The target is a VOC family protein from Mycobacterium sp.

Target sequence: MPLLIGLHHVTVPSSDPVAASDWYVRVFDFAALLIEESENEVTAVLLQHSCGARLLLRRAAEPLATLRGYPLFGLSVANHDELLRWVERLTTFDVEHRGVHQAHLGWAVTVTGPDLVQIQLHTDEGPSGEGK

Starting nanobody (both chains are numbered sequentially): QVQLVESGGGLVQAGGSLRLSCAASGRTFRIFAMGWFRQAPGKEREFVAAIFWRSGYTYYADSVKGRFTISRDNAKNTVYLQMNSLKPEDTAVYYCAAQRLLGNPEYEENYDYWGQGTQVTVSS

Backbone model:
């Protein structure tokens, strides 16, 4: 049986990878590991968070048309109290979000990022089946 | 290779204003953030303000919020620090810095290019 050893990255389509990376650094404390350029224009930015998550922001002409309405990826948050602290941060930064809701696998907040990309902050423990 | 040159430092009375400039030259298309740090005699260098080059998002240390304003002129590859309501504790050498790869602007280790510094002295 061949082995997989984890999630390497999520590719995020972006109209402007540099402007999008500014947002992810500001809001979620990502940092750029590398950039891809073509003719002195940035075509991709690889971001990494200290938790190990990686985002590849790749230039695309119409990112909204492909991803409309669907959460593209989720980021883990330790518990409900930490999720509420994230809501306070999002509100302070005037970042659009839909507030905390109960999900099947825990609690979650859906956040709207650049190009209307939907991102979920999700607990590993929650009201359904997690505390048992 | 990016070179940063600060200007606009000097002596000013408490309550006064001063505007610092930092001009970038060289491979400026590879700069994603610029910021200011300062170091007073006998103290560690500390973060003052930063601006993300593409988006224009700004960051300020708590000690300068409401008094200092960072801005940019992309056409001139220049960042400015407008310092109002200056206090004696603002006396320091001010350093311009730039990030080649974007990261948290408060940490000086995320800055790859540094200017020589310009002295700001605020007298009572």
């Amino acid at each position: 049986m061949p082995l997989l050893i984890g999630l390497h990255h999520v590719t995020v389509p972006s109209s402007d990878p540099v402007a999008a990376s500014d947002w992810y650094v500001r809001v979620f404390d990502f940092a750029a590991l590398l950039i891809e350029e073509s003719e002195n224009e940035v075509t991709a930015v690889l971001l990494q968070h200290s938790c190990g998550a990686r985002l590849l922001l790749r230039r695309a002409a119409e990112p909204l048309a492909t991803l409309r309405g669907y959460p593209l990826f989720g980021l883990s948050v330790a518990n409900h109290d930490e999720l509420l602290r994230w809501v306070e941060r999002l509100t302070t930064f005037d970042v659009e979000h839909r507030g905390v809701h109960q999900a099947h696998l825990g609690w979650a907040v859906t956040v709207t990022g650049p190009d209307l990309v939907q991102i979920q902050l999700h607990t590993d423990e929650g009201p359904s089946g997690e505390g048992k | 290779q990016v070179q940063l040159v600060e200007s606009g430092g000097g002596l000013v009375q408490a309550g006064g204003s001063l505007r610092l400039s930092c001009a970038a030259s060289g491979r400026t298309f590879r700069i994603f953030a610029m910021g200011w740090f300062r170091q007073a005699p006998g103290k560690e260098r500390e973060f003052v303000a930063a601006i993300f080059w593409r988006s224009g998002y700004t960051y300020y240390a708590d000690s300068v919020k409401g008094r200092f304003t960072i801005s940019r002129d992309n056409a001139k590859n220049t960042v400015y620090l407008q310092m109002n309501s200056l206090k004696p504790e603002d006396t320091a050498v001010y350093y311009c810095a730039a990030q080649r790869l974007l990261g948290n602007p408060e940490y000086e280790e995320n800055y790859d290019y540094w200017g020589q510094g310009t002295q700001v002295t605020v007298s009572s």

Every structure and binding outcome here is a computed prediction, with no measurement behind it.

## Design 1: positions 102 and 103

The first design has proline in place of Leu102 and alanine in place of Gly103, both in CDR3. Leu102 lies against the target's Asp22 and Val25 and shares a backbone hydrogen bond with its Ala32, while Gly103 only grazes target Val25 and Ala31.

The pair scores above the starting nanobody and becomes the baseline. Pro102 keeps the hydrogen bond and rests on target Ser21 and Ala32, and Ala103 settles against Ala31. Both substitutions restrict backbone motion, so they may steady the loop beside the target's strand.

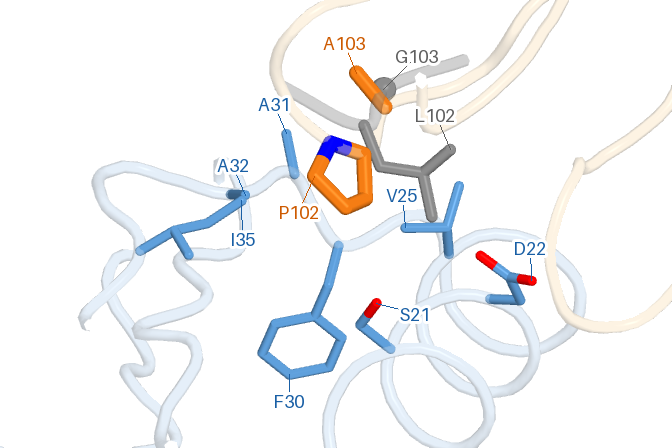
Proline in place of Leu102 and alanine in place of Gly103 near target Ser21, Ala31 and Ala32, with old side chains gray, new ones orange and target residues blue. Only one of the repeated predictions is pictured each time, with dashes for its possible hydrogen bonds; some don't hold up in repeat predictions, and the text doesn't count them.

## Design 2: positions 32, 59 and 104

Histidine goes in place of Phe32 (CDR1), and phenylalanine in place of both Tyr59 (CDR2) and Asn104 (CDR3). On the target, Phe32 covers Val18, Ile35 and Val42, Tyr59 leans on Arg26, and Asn104 brushes Val25 and Asp29.

This design is inferior by the score. Phe59 still meets target Arg26 and Phe104 lies against Val25 and Asp29, but His32 retains only Ile35. Reduced nonpolar contact may contribute, though no substitution is isolated.

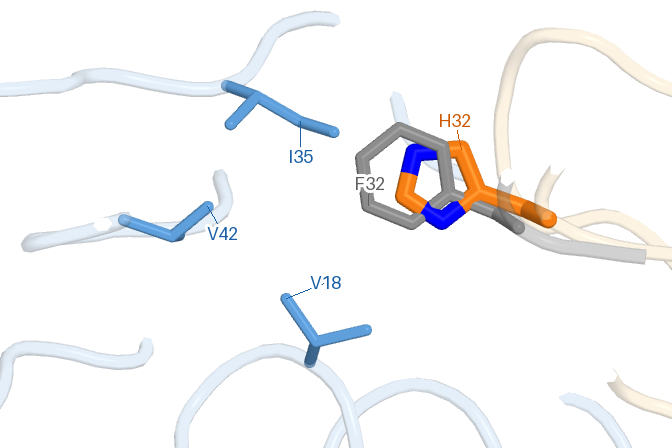
Histidine in place of Phe32, with target Val18, Ile35 and Val42.

## Design 3: positions 32 and 101

Here aspartate is in place of Phe32, which covers the target's nonpolar patch, and methionine in place of CDR3's Leu101, which sits on target Ala32, Leu34 and Ile35.

The score is essentially unchanged, so the baseline stays. Met101 keeps leucine's contacts, as suits another long, nonpolar side chain. Asp32 gives up the patch and sits near the like charge of target Asp22. Either Phe32 is dispensable or methionine offsets its loss.

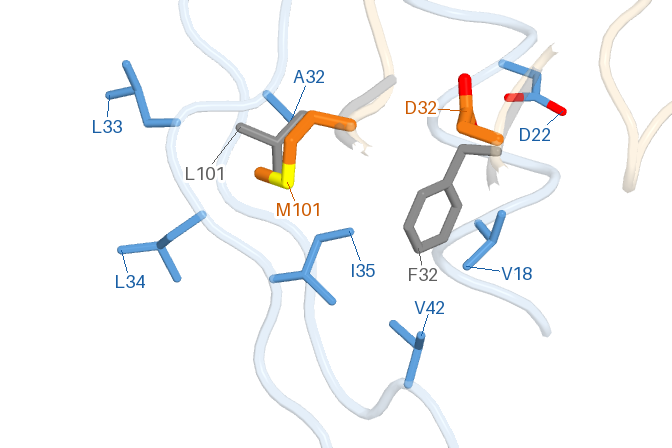
Methionine in place of Leu101 and aspartate in place of Phe32, with target Asp22, Ala32, Leu34 and Ile35.

## Design 4: positions 32, 52 and 59

Aspartate in place of Phe32 returns, with asparagine in place of both Phe52 and Tyr59. These CDR2 rings rest on the target's helix, Phe52 at Asp22 and Val25, and Tyr59 at Arg26.

The result is expected to be a weaker binder. Asn52 hydrogen-bonds to target Asp22 but leaves Val25, Asn59 finds no lasting partner, and the binder's Ser55 loses its backbone hydrogen bond to Asp22. Since design 3 tolerates Asp32, the missing CDR2 rings are the likelier cause.

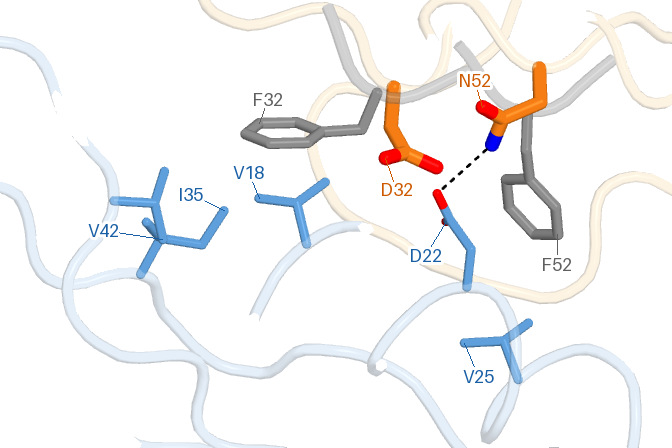
Aspartate in place of Phe32 and asparagine in place of Phe52, with target Val18, Asp22 and Val25.

## Design 5: positions 54 and 55

CDR2 takes asparagine in place of Arg54 and lysine in place of Ser55. Arg54 forms a salt bridge with the target's Asp16 and lies along its Val18 and Ala19, while Ser55 hydrogen-bonds to target Asp22.

It scores below the baseline. Asn54 touches only target Val18, and Lys55 contacts Ala19 and Asp22, keeping the backbone hydrogen bond but not serine's side-chain one. Losing these polar links to the target's acids plausibly explains the drop.

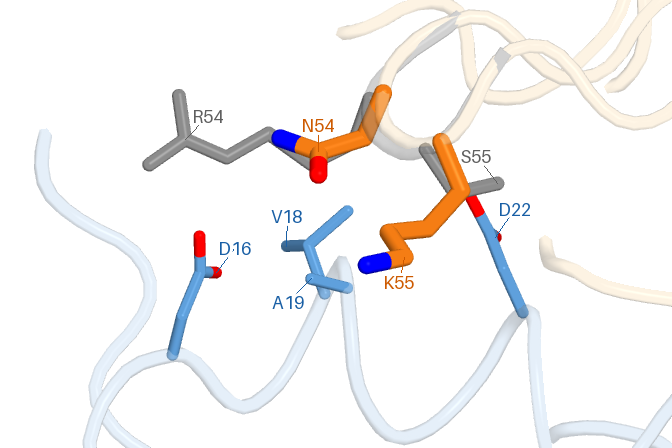
Asparagine in place of Arg54 and lysine in place of Ser55, with target Asp16, Val18, Ala19 and Asp22.

## Design 6: positions 52 and 102

Arginine is tried in place of Phe52, which touches target Asp22 and Val25, and asparagine in place of Pro102, which touches target Ser21 and Ala32.

By the score, this one is far inferior. Arg52 contacts only target Asp22. Asn102 keeps the backbone bond to Ala32, meets Val25 and adds hydrogen bonds to Ser21 and Asp22. Burying polar groups means stripping their water, so the new bonds may not repay the loss of both rings.

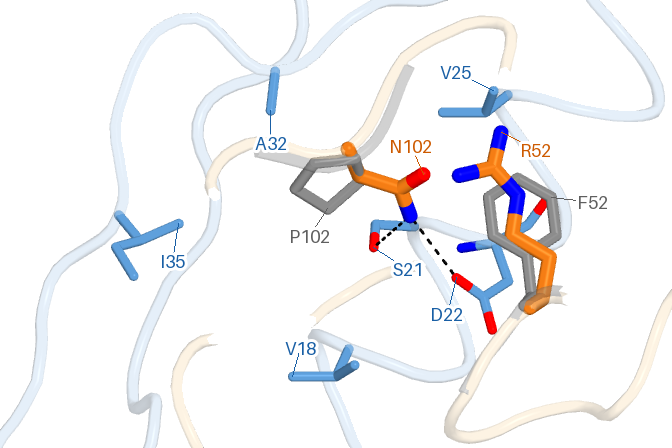
Asparagine in place of Pro102 and arginine in place of Phe52, with target Ser21, Asp22, Val25 and Ala32.

## Design 7: positions 32, 57 and 59

This design puts isoleucine in place of Phe32, phenylalanine in place of Tyr57 and histidine in place of Tyr59. Phe32 covers the nonpolar patch, CDR2's Tyr57 spans target Asp22, Trp23 and Arg26, and Tyr59 also meets Arg26.

A weaker binder is expected. Phe57 preserves tyrosine's contacts, but Ile32 reaches only target Val18 and His59 hardly meets Arg26. Thinner packing could be responsible.

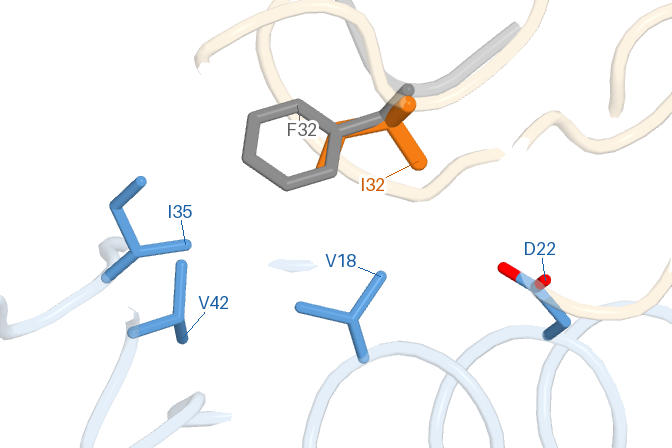
Isoleucine in place of Phe32, with target Val18, Ile35 and Val42.

## Design 8: positions 32, 55 and 57

Next come tyrosine in place of Phe32, phenylalanine in place of Ser55 and alanine in place of Tyr57. Phe32 rests on the target's nonpolar patch, Ser55 bonds to its Asp22, and Tyr57 lies across its helix.

The design scores far below the baseline. Its placement on the target is too uncertain to read contacts from. Crowding at 55 and a missing ring at 57 are chemical guesses only.

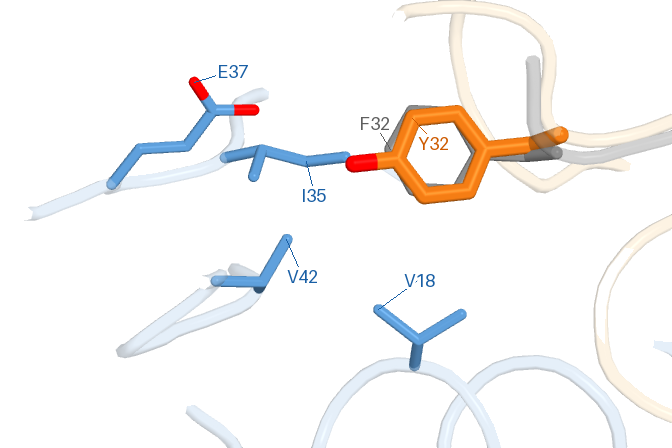
Tyrosine in place of Phe32, with target Val18, Ile35, Glu37 and Val42.

## Design 9: positions 52, 54 and 104

The substitutions are serine in place of Phe52, leucine in place of Arg54 and aspartate in place of Asn104. On the target, the old residues respectively rest on Asp22 and Val25, pair with Asp16, and skim Val25 and Asp29.

This is expected to be a much weaker binder, and no reliable arrangement emerges. Removing a ring and a salt bridge while bringing an acid toward target Asp29 could each hurt.

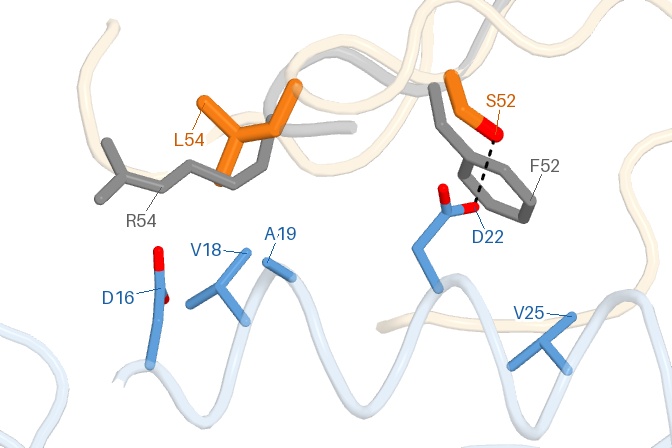
Leucine in place of Arg54 and serine in place of Phe52, with target Asp16, Asp22 and Val25.

## Design 10: positions 54 and 59

Lysine goes in place of Arg54, the partner of target Asp16, and arginine in place of Tyr59, which leans on target Arg26.

The combination is inferior by the score. Lys54 keeps the salt bridge and packing, whereas Arg59 approaches the like charge of target Arg89. The binder's Tyr57 also loses contact with target Asp22 and Trp23. Position 59 is therefore the likelier culprit.

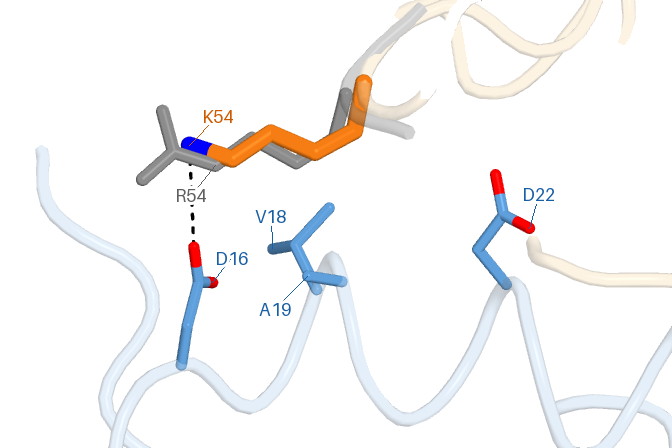
Lysine in place of Arg54, with target Asp16, Val18, Ala19 and Asp22.

## Design 11: positions 29, 30 and 100

CDR1 gets serine in place of Phe29 and leucine in place of Arg30, and CDR3 gets aspartate in place of Arg100. Phe29 touches target Asn40, Arg30 forms a salt bridge with target Glu37, and Arg100 grazes target Ile35.

It scores about level with the baseline and is not kept. None of the new residues holds a target contact, suggesting that these positions contribute little, salt bridge included.

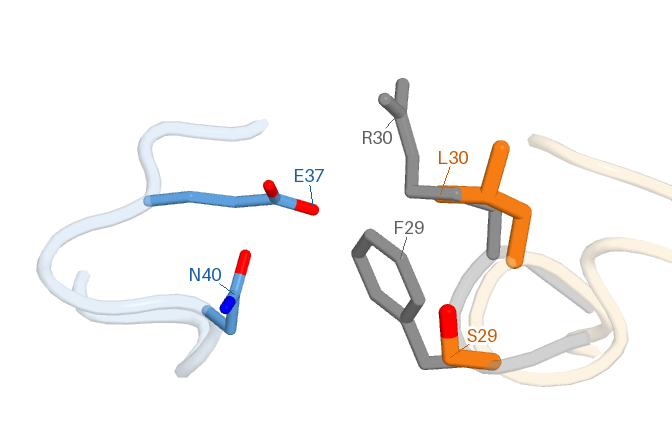
Serine in place of Phe29 and leucine in place of Arg30, with target Glu37 and Asn40.

## Design 12: positions 29, 52 and 100

Tyrosine is in place of Phe29, arginine in place of Phe52 and valine in place of Arg100. On the target, Phe29 meets Asn40, Phe52 meets Asp22 and Val25, and Arg100 skims Ile35.

The score falls below the baseline's. Tyr29 adds a hydrogen bond to target Glu37, Val100 stays marginal, and Arg52 forms a salt bridge with Asp22 but leaves Val25. Since design 11 tolerates changes at 29 and 100, losing the Phe52 ring is the probable cost.

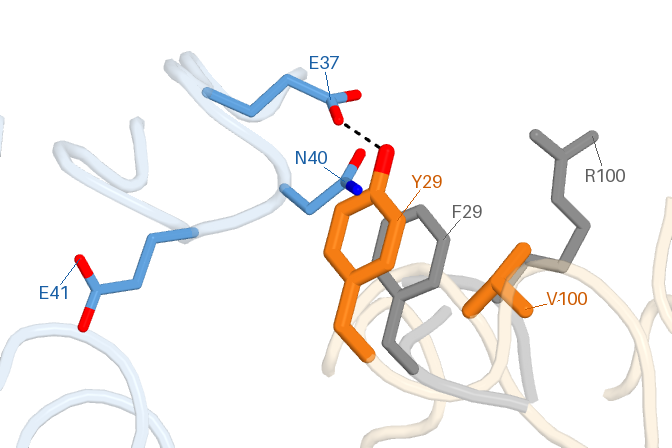
Tyrosine in place of Phe29 and valine in place of Arg100, with target Glu37, Asn40 and Glu41.

## Design 13: positions 32, 33 and 53

This design has arginine in place of Phe32, glycine in place of Ala33 and arginine in place of Trp53. Phe32 covers target Val18, Ile35 and Val42, while Ala33 (CDR1) and Trp53 (CDR2) have no lasting target contact.

It is superior by the score and becomes the baseline. Arg32 stays against target Ile35 and takes over the Glu37 salt bridge from the binder's Arg30. Leu101 gains contact with target Leu33, and Asn104 hydrogen-bonds to target Asp29. Arginine's nonpolar stem and charged tip seem to suit this spot, though Gly33 and Arg53 may help without touching the target.

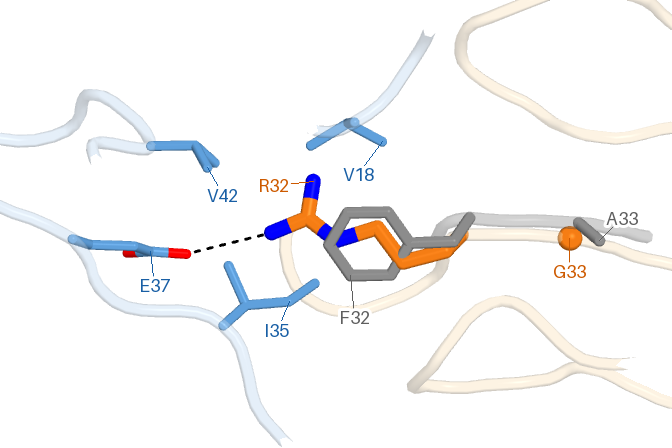
Arginine in place of Phe32 and glycine in place of Ala33, with target Val18, Ile35, Glu37 and Val42.

## Design 14: positions 101 and 104

Alanine goes in place of Leu101, which lies along the target's strand from Ala32 to Ile35, and serine in place of Asn104, which hydrogen-bonds to target Asp29.

A far weaker binder is expected. Ser104 keeps the hydrogen bond, but Ala101 scarcely reaches the strand, and Pro102 loses its packing against target Ala32. The missing leucine bulk is the likely reason.

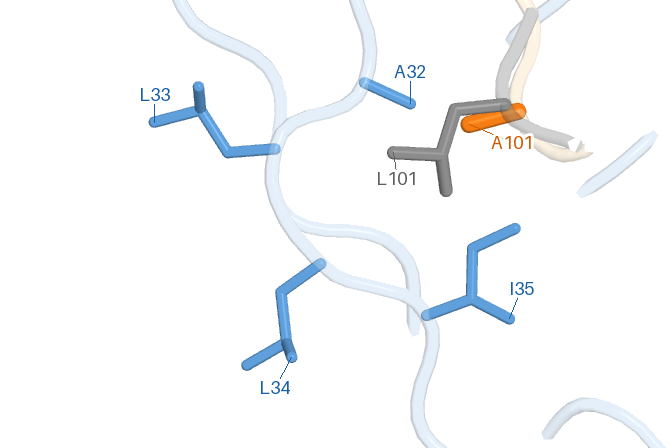
Alanine in place of Leu101, with target Ala32, Leu33, Leu34 and Ile35.

## Design 15: positions 100 and 112

CDR3 takes asparagine in place of Arg100, which grazes target Ile35, and alanine in place of Asp112, which has no regular target contact.

The score hardly moves, and the baseline stands. Asn100 likewise only brushes target Ile35 and Ala112 stays clear, consistent with both being peripheral.

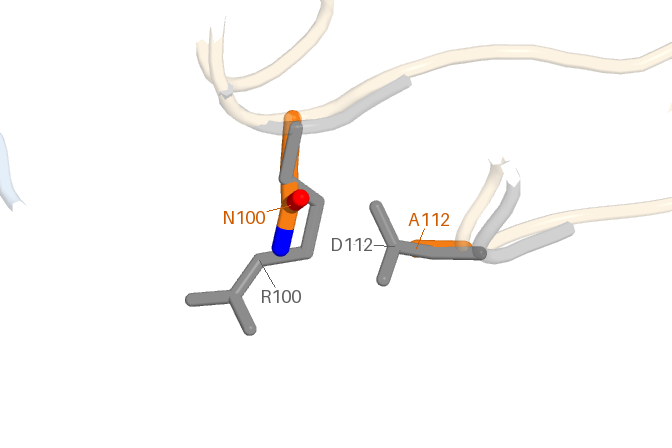
Asparagine in place of Arg100 and alanine in place of Asp112, with no target residue near enough to draw.

## What the predictions favor

Design 13 is the best overall, carrying Arg32, Gly33, Arg53, Pro102 and Ala103. It scores far above the starting nanobody, with moderate confidence in its predicted interface.

Final sequence: QVQLVESGGGLVQAGGSLRLSCAASGRTFRIRGMGWFRQAPGKEREFVAAIFRRSGYTYYADSVKGRFTISRDNAKNTVYLQMNSLKPEDTAVYYCAAQRLPANPEYEENYDYWGQGTQVTVSS

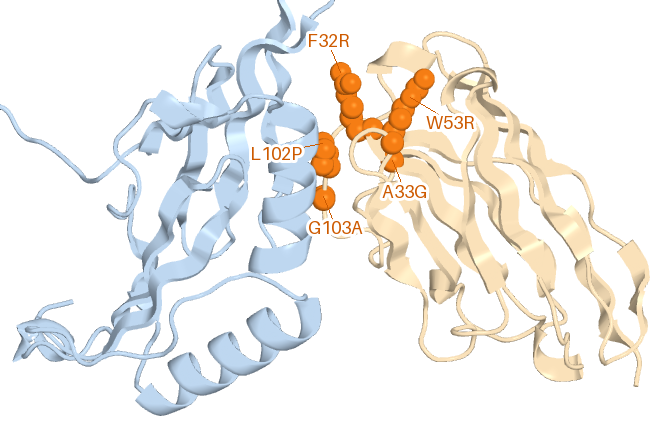
The final complex, with the target pale blue, the binder pale orange and side chains that differ from the start as orange spheres.

Along the target's strand, the predictions favor a long nonpolar side chain at binder position 101, followed by Pro102 and Ala103, with the backbone hydrogen bond to target Ala32 intact. Against the target's helix, they favor aromatic rings at 52 and 57, tyrosine at 59, and serine at 55 bonding to Asp22. The surrounding target acids suit a long positive residue at 54 for Asp16, arginine at 32 for Glu37, and a hydrogen-bond donor at 104 for Asp29. Binder positions 29, 30, 100 and 112 look tolerant.

The changes to avoid are shrinking Leu101, making 52 or 102 polar just to gain a hydrogen bond or salt bridge, removing the positive charge at 54, and adding one at 59. Because every design combines substitutions, each single-position preference remains an inference.